# Tuning a minibinder against a bacterial YdhG-like protein

The target is a bacterial YdhG-like domain-containing protein: MATMQPKSTRKPPEPSDDHAPIAAWIKSTMPDLQPILAHLDGQIRKALPEASYALKWKKAYYGLPDKGWVIELVAYDVSVNVVFFAGAKFDPPPPLGEGSRYVKVRSLEEAKATTVASWIGQAGEHPGWK

The starting design is an 85-residue minibinder: SLKELVKYLSENNIDLLTKIVIFLIKDKNKIKIAKEVINLMDEETAEKVFDRLDDKYQYVFGYALPDGSSYSDEEIIEVRDRSLN

Modelled complex:
Amino acid sequence: MATMQPKSTRKPPEPSDDHAPIAAWIKSTMPDLQPILAHLDGQIRKALPEASYALKWKKAYYGLPDKGWVIELVAYDVSVNVVFFAGAKFDPPPPLGEGSRYVKVRSLEEAKATTVASWIGQAGEHPGWK
Amino acid sequence: SLKELVKYLSENNIDLLTKIVIFLIKDKNKIKIAKEVINLMDEETAEKVFDRLDDKYQYVFGYALPDGSSYSDEEIIEVRDRSLN
């Protein structure tokens, strides 16, 4: 009998309008990742001015009313992963993952790519993780 | 069952559950079972275990923790390899 894989039962983080925890989190990341995160954070907030925030599991979450969490930033060690919860529906989909898709960003130049800007815009148009 | 074991340890010996998670993460061939154990934890248990972990294990735990998204087993193994070097 094939082993049964567990389904995720994780509760989505509680949203907040307070950005200060994300700003503090960016300053706690590896120094080489901080400029990348600062740029992405600013870009997301500009594209999604109604965003709410959460910080949990050392991850930054960006959410929208009635859509849930649409973007996650993960910056544990050597790159920033930009996760799009509805990324499978994007045109084109981000290159990594399955349903939620992600891209690895390793430099400020990569963060400034028009593809990243396009994906951030598309994240605002789809329901995410609720 | 594994679900019943995780529930039992969550209620009776969170420190042992944490040590089991560490043991599973340390073996790249056990990353799939590490994911399963983590995913069987309720939210309070996951928070308690996460808070008990050193940063290097927290990184791996965070990638293994499906938060509406999922990382491939290979991505989790890569993070493990970098974190435990």

All structures and binding outcomes here are computational predictions, not measurements.

The helical binder lies across the target's strands and adjoining loops. Its Glu43, Glu47, Asp55, Asp67 and Glu75 form salt bridges with target lysines, while its Phe50 and Leu65 rest against target Trp57. Binder loops also hydrogen-bond to the target's N-terminal stretch. Each mutant is built from, and compared with, the best design so far: the incumbent.

1. D55E/D67P/R82L underperforms the starting design in silico. The binder's Glu55 still pairs with target Lys58, but its Pro67 gives up a salt bridge to target Lys59 and a hydrogen bond to target Tyr61. Binder Leu82 trades a bridge with target Asp77 for packing. The lost polar contacts are the likely cost.

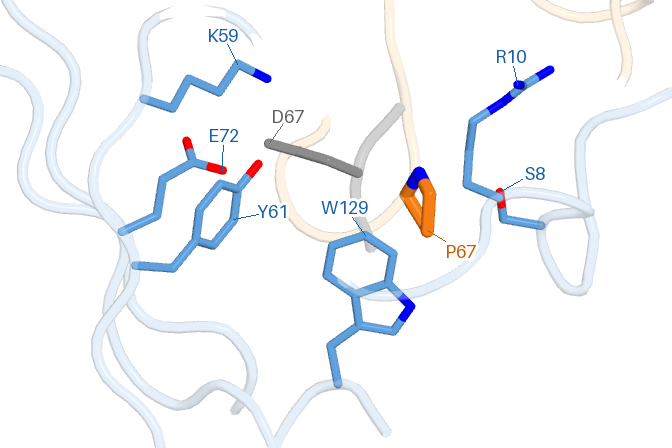
D67P near target Lys59 and Tyr61, with the old side chain gray, the new one orange and target residues blue. Only one of the repeated predictions is pictured each time, with dashes for its possible hydrogen bonds; some don't hold up in repeat predictions, and the text doesn't count them.

2. G62Y/P66F/S69M is disfavored by the calculation. Each larger side chain finds a partner, including target Trp57 for the tyrosine, Lys7 for the phenylalanine and Val83 for the methionine. However, binder Glu43 loses its hydrogen bond to target Lys11, and binder Tyr63 leaves target Tyr76. The added bulk may disturb the existing fit.

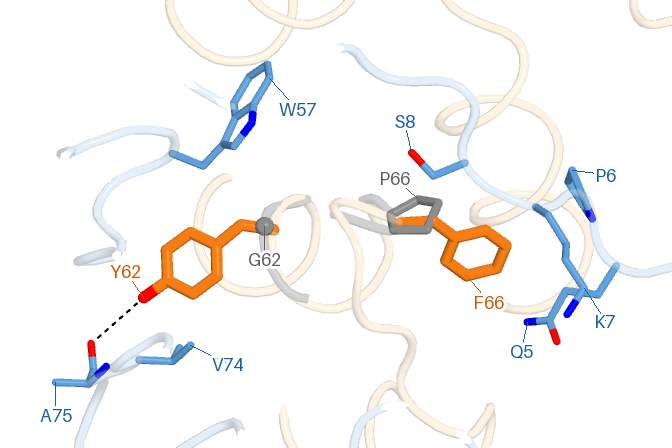
G62Y and P66F with target Lys7, Ser8, Trp57 and Val74.

3. E36K/S69T/S83L outperforms the starting design in silico and becomes the incumbent. Where binder Ser69 only grazed the target, threonine hydrogen-bonds to target Glu72 and packs against target Val83. Its hydroxyl and methyl suit this mixed polar and nonpolar patch. The other mutations make no lasting contact, so S69T is the plausible contributor, though it is not tested alone.

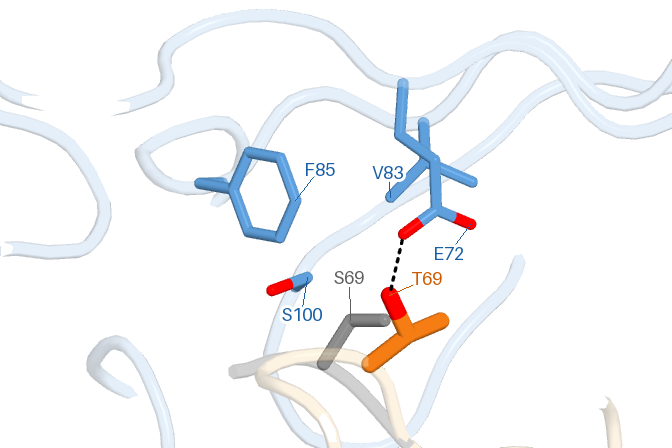
S69T beside target Glu72, Val83, Phe85 and Ser100.

4. I38L/Y71N/E75K underperforms the new incumbent by a wide margin in silico. The binder loses the aromatic ring that lay against target Tyr102, and its Lys75 puts a positive charge beside target Lys104, where glutamate made a salt bridge. A new backbone hydrogen bond from binder Leu38 to target Arg10 apparently cannot compensate.

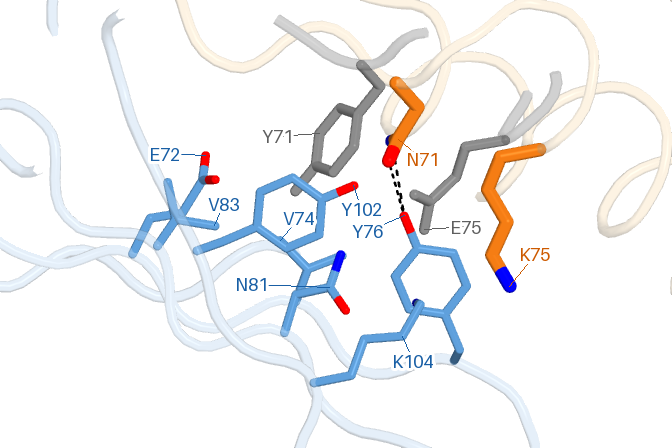
E75K and Y71N near target Tyr102 and Lys104.

5. E47Y/F50L/Y63F is strongly disfavored by the calculation. Binder Tyr47 and Leu50 still touch target Trp57, but the salt bridge from position 47 to target Lys56 disappears. Lacking a hydroxyl, binder Phe63 cannot hydrogen-bond to target Asn81. Binder Glu43 also lets go of target Arg10, leaving several possible causes.

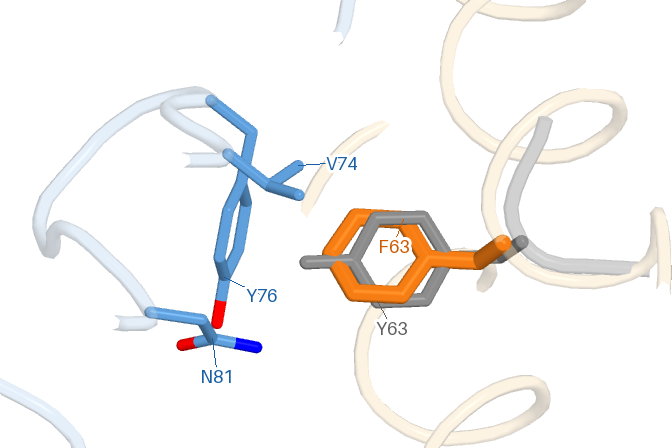
Y63F with target Val74, Tyr76 and Asn81.

6. With I38L/E47M/R82L, the design underperforms in silico. Binder Leu38 only brushes target Arg10, while the other mutations remove salt bridges to target Lys56 and Asp77. The methionine touches target Trp57 and binder Leu82 meets target Tyr76, but nonpolar contact seems a poor substitute for these charge pairs.

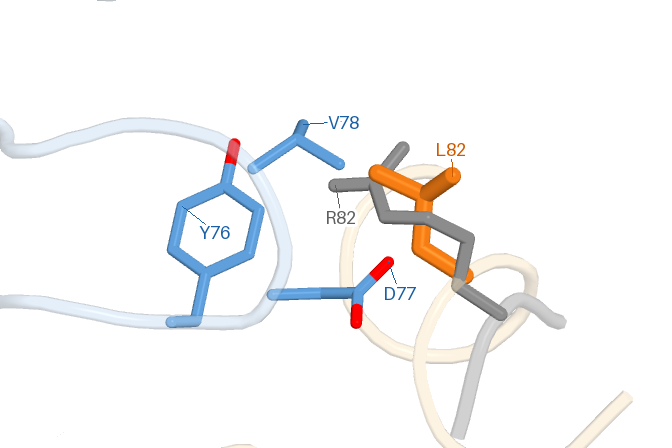
R82L beside target Tyr76, Asp77 and Val78.

7. N39R/L65Y/E75V underperforms badly in silico. Binder Arg39 gains a backbone hydrogen bond to target Arg10, and binder Tyr65 keeps leucine's contacts with target Arg10 and Trp57. The clearest loss is at binder position 75, where short, neutral valine cannot pair with target Lys104.

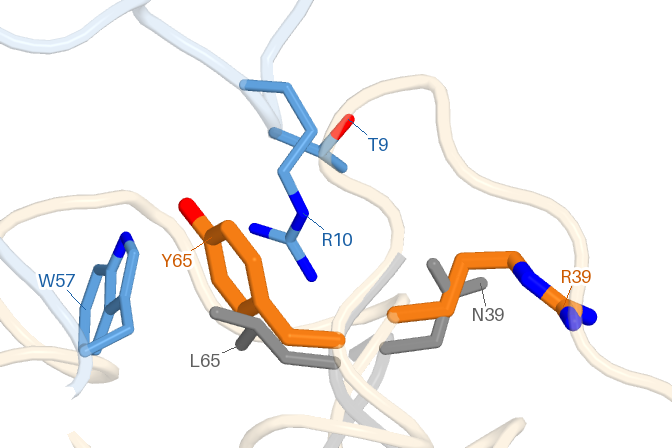
L65Y and N39R with target Thr9, Arg10 and Trp57.

8. E43W/L65H/P66S is heavily disfavored by the calculation. The tryptophan spreads over target Lys11, Pro12, Pro13, Lys56 and Trp57, but forfeits glutamate's bridges to target Arg10 and Lys56. Binder positions 65 and 66 stop packing against that arginine, and the latter loses its backbone bond to target Ser8. Broader coverage apparently does not replace specific pairing.

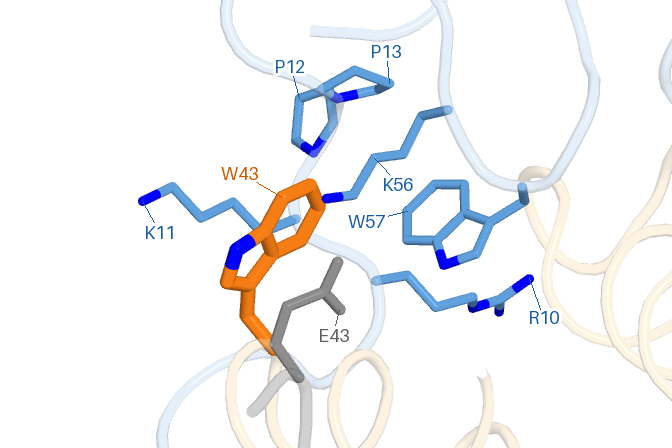
E43W among target Arg10, Lys11, Pro12, Pro13 and Lys56.

9. For I38D/E43Y/E75F, the result is a mutant that greatly underperforms in silico. Its placement is too uncertain to read new contacts. The replaced glutamates had paired with target Arg10, Lys56 and Lys104, so removing both may release separate parts of the interface together.

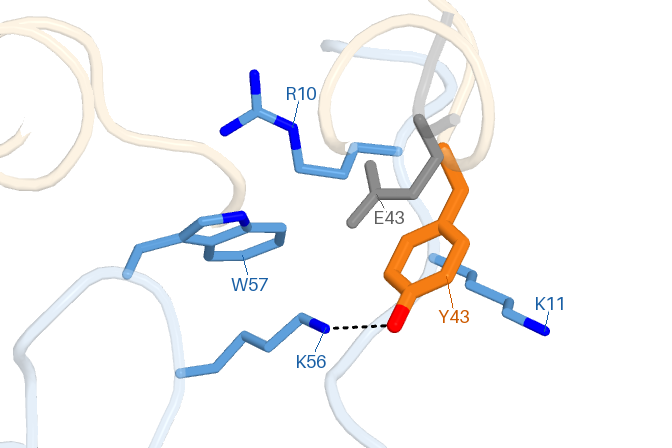
E43Y with target Arg10, Lys11, Lys56 and Trp57.

10. N39Q/M41I/P66N is favored by the calculation and carried forward. Binder Asn66 retains the backbone bond to target Ser8 and adds a hydrogen bond to the backbone of target Lys7, which proline cannot donate. Binder Gln39 gains a backbone bond to target Thr9, and binder Ile41 preserves the bond to target Arg10. Together they may hold the N-terminal stretch better.

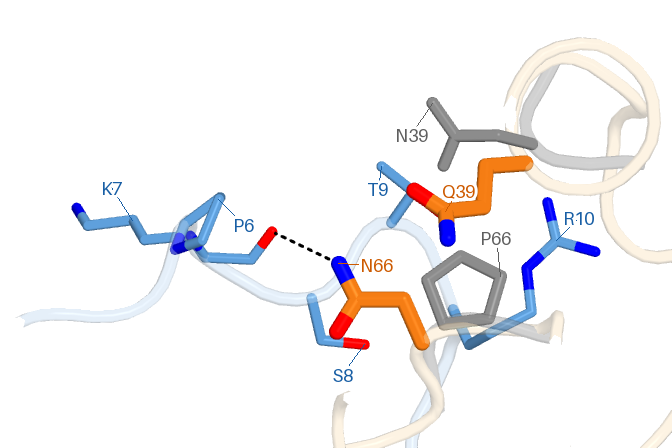
P66N and N39Q along target residues Pro6 to Arg10.

11. D54G/Y63A/S72P outperforms the incumbent in silico and replaces it. Binder Ala63 surrenders tyrosine's hydrogen bond to target Asn81 and most of its contact with target Tyr76, while binder Glu75 gains hydrogen bonds to target Asn81 and Tyr102. The glycine and proline, both in loops, make little or no contact. Freed space or altered loop geometry could help, but the contacts do not settle which.

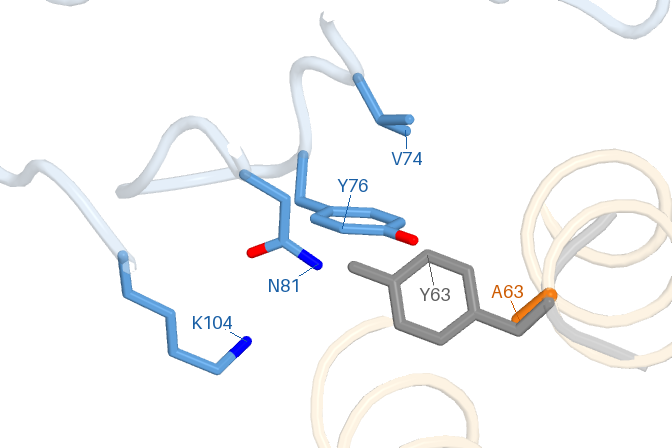
Y63A near target Tyr76, Asn81 and Lys104.

12. F50Q/D67E/Y71K is sharply disfavored by the calculation. Binder Gln50 keeps its neighbors. Binder Glu67 still bridges to target Lys59 but loses the hydrogen bond to target Tyr61, and binder Lys71 brings a like charge near that same lysine. The binder's Glu43 and Asp55 also lose their salt bridges, suggesting a wider disturbance.

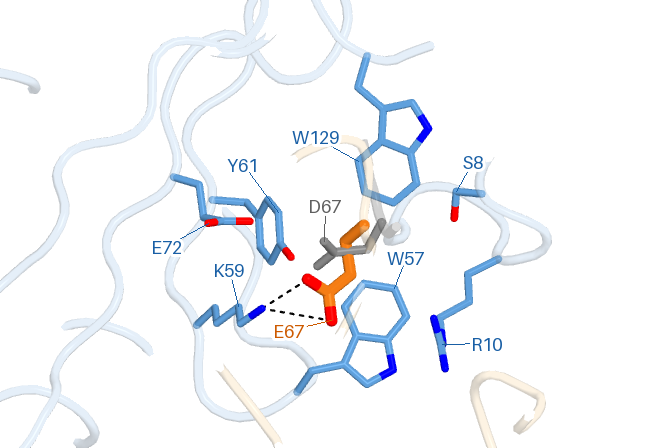
D67E among target Lys59, Tyr61, Glu72 and Trp129.

13. In silico, Q39Y/E43R/L83I underperforms severely. Binder Arg43 keeps the hydrogen bond to the backbone of target Lys11, but loses glutamate's salt bridges and probably repels target Lys56. Binder Tyr39 reaches the backbone of target Lys7, while binder Ile83 draws away from target Asp77.

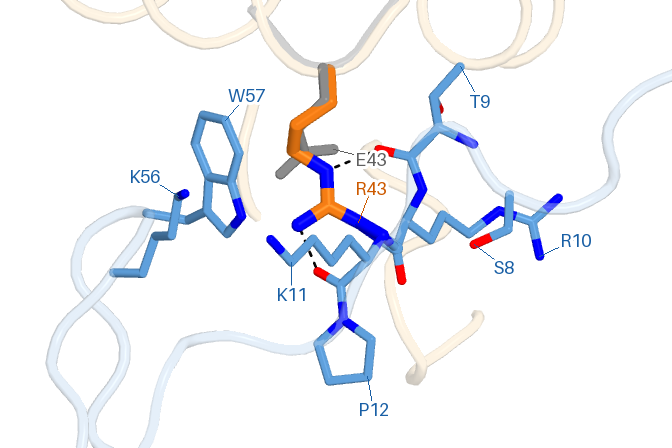
E43R beside target Arg10, Lys11 and Lys56.

14. E43D/P72G/V79M is disfavored by the calculation, and by a large margin. Binder Asp43 pairs with target Arg10 but no longer with Lys56, presumably because it is a carbon shorter. Binder Met79 stays against target Tyr76. The glycine may also loosen its loop, so reach need not be the whole explanation.

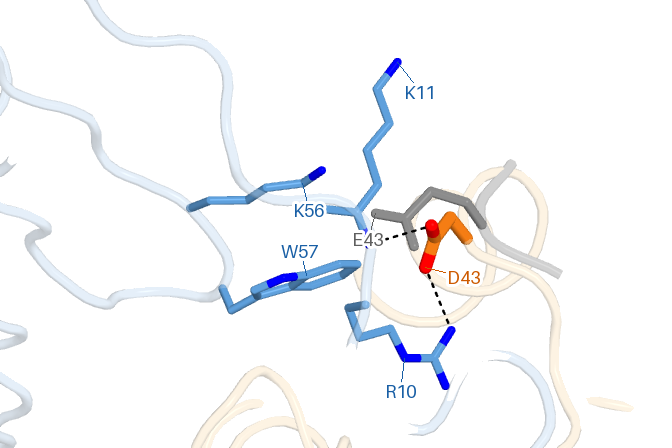
E43D with target Arg10, Lys11 and Lys56.

15. A63Q/L65N/N66L greatly underperforms in silico. The binder shifts, and none of the new residues holds a stable contact. Gone are the leucine's packing against target Arg10 and Trp57 and the asparagine's hydrogen bonds along target Lys7 to Thr9. The order of nonpolar and polar residues here appears to matter.

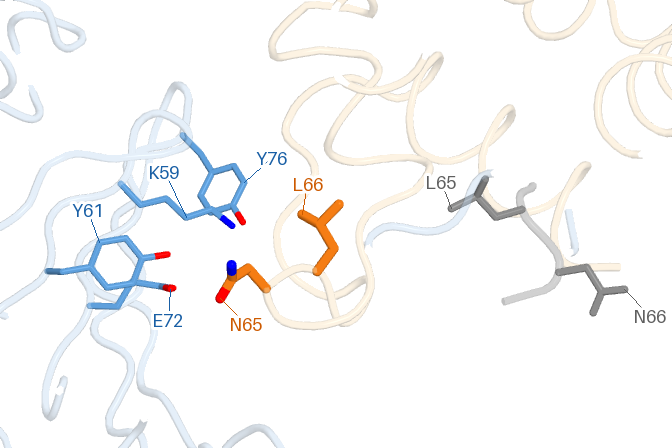
N66L and L65N, with the old binder overlaid on the new pose and target Lys59, Tyr61, Glu72 and Tyr76 shown.

16. N66F/Y71D/E75S is strongly disfavored by the calculation. Binder Phe66 drops the hydrogen bonds to the target's N-terminal stretch. Binder Asp71 and Ser75 leave target Asn81 and Tyr102 for target Tyr76. The serine hydrogen-bonds to target Lys104, but cannot supply the opposite charge.

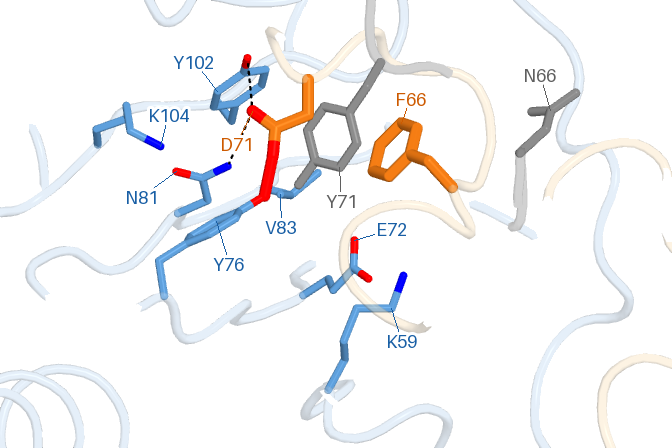
N66F and Y71D with target Tyr76, Asn81 and Tyr102.

17. A46W/E47Y/E75M underperforms the incumbent by far in silico. Both new aromatic residues touch target Trp57, but the replaced glutamates' bridges to target Lys56 and Lys104 vanish, as do binder position 75's hydrogen bonds. Packing again seems unable to repay lost polar contacts.

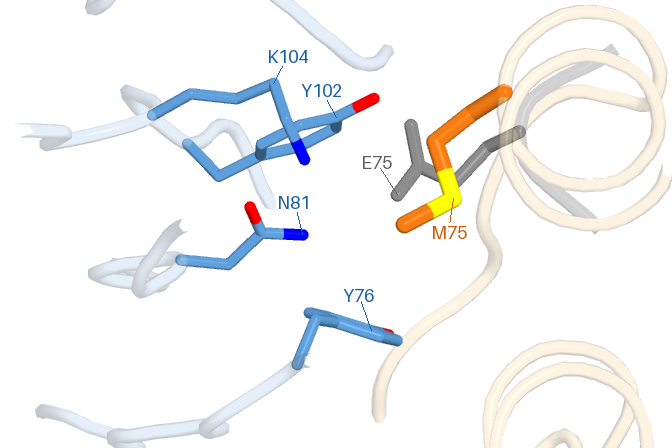
E75M near target Tyr76, Asn81, Tyr102 and Lys104.

The best design is mutant 11, which carries E36K/N39Q/M41I/D54G/Y63A/P66N/S69T/S72P/S83L. It far outperforms the start in silico, with a confidently predicted interface.

Its sequence is: SLKELVKYLSENNIDLLTKIVIFLIKDKNKIKIAKKVIQLIDEETAEKVFDRLGDKYQYVFGAALNDGTSYPDEEIIEVRDRLLN

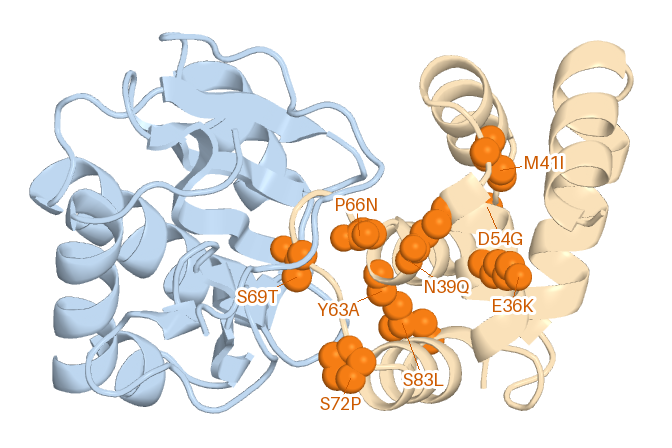
The final complex, with the target pale blue, the binder pale orange and side chains that differ from the start as orange spheres.

The predictions favor a binder that meets this target's positive charges with well-placed acids: Glu43 for target Arg10 and Lys56, Glu47 for target Lys56, Asp55 for target Lys58, Asp67 for target Lys59 and Glu75 for target Lys104. Binder Arg82 supplies the reverse pairing with target Asp77. Because mutations always come in groups, each position's preference is an inference.

Between these charges, the favored binder covers target Trp57 with nonpolar Phe50 and Leu65, and sets aromatic Tyr71 against target Tyr102. Its loop uses small polar side chains, Asn66 for the target's N-terminal backbone and Thr69 for target Glu72. Binder position 63 can be as small as alanine.

The predictions argue against reversing or removing the charges at binder positions 43 and 75, shortening Glu43, neutralizing Glu47, making position 65 polar or placing a bulky hydrophobe at 66. Above all, they disfavor extra packing bought at the price of a salt bridge.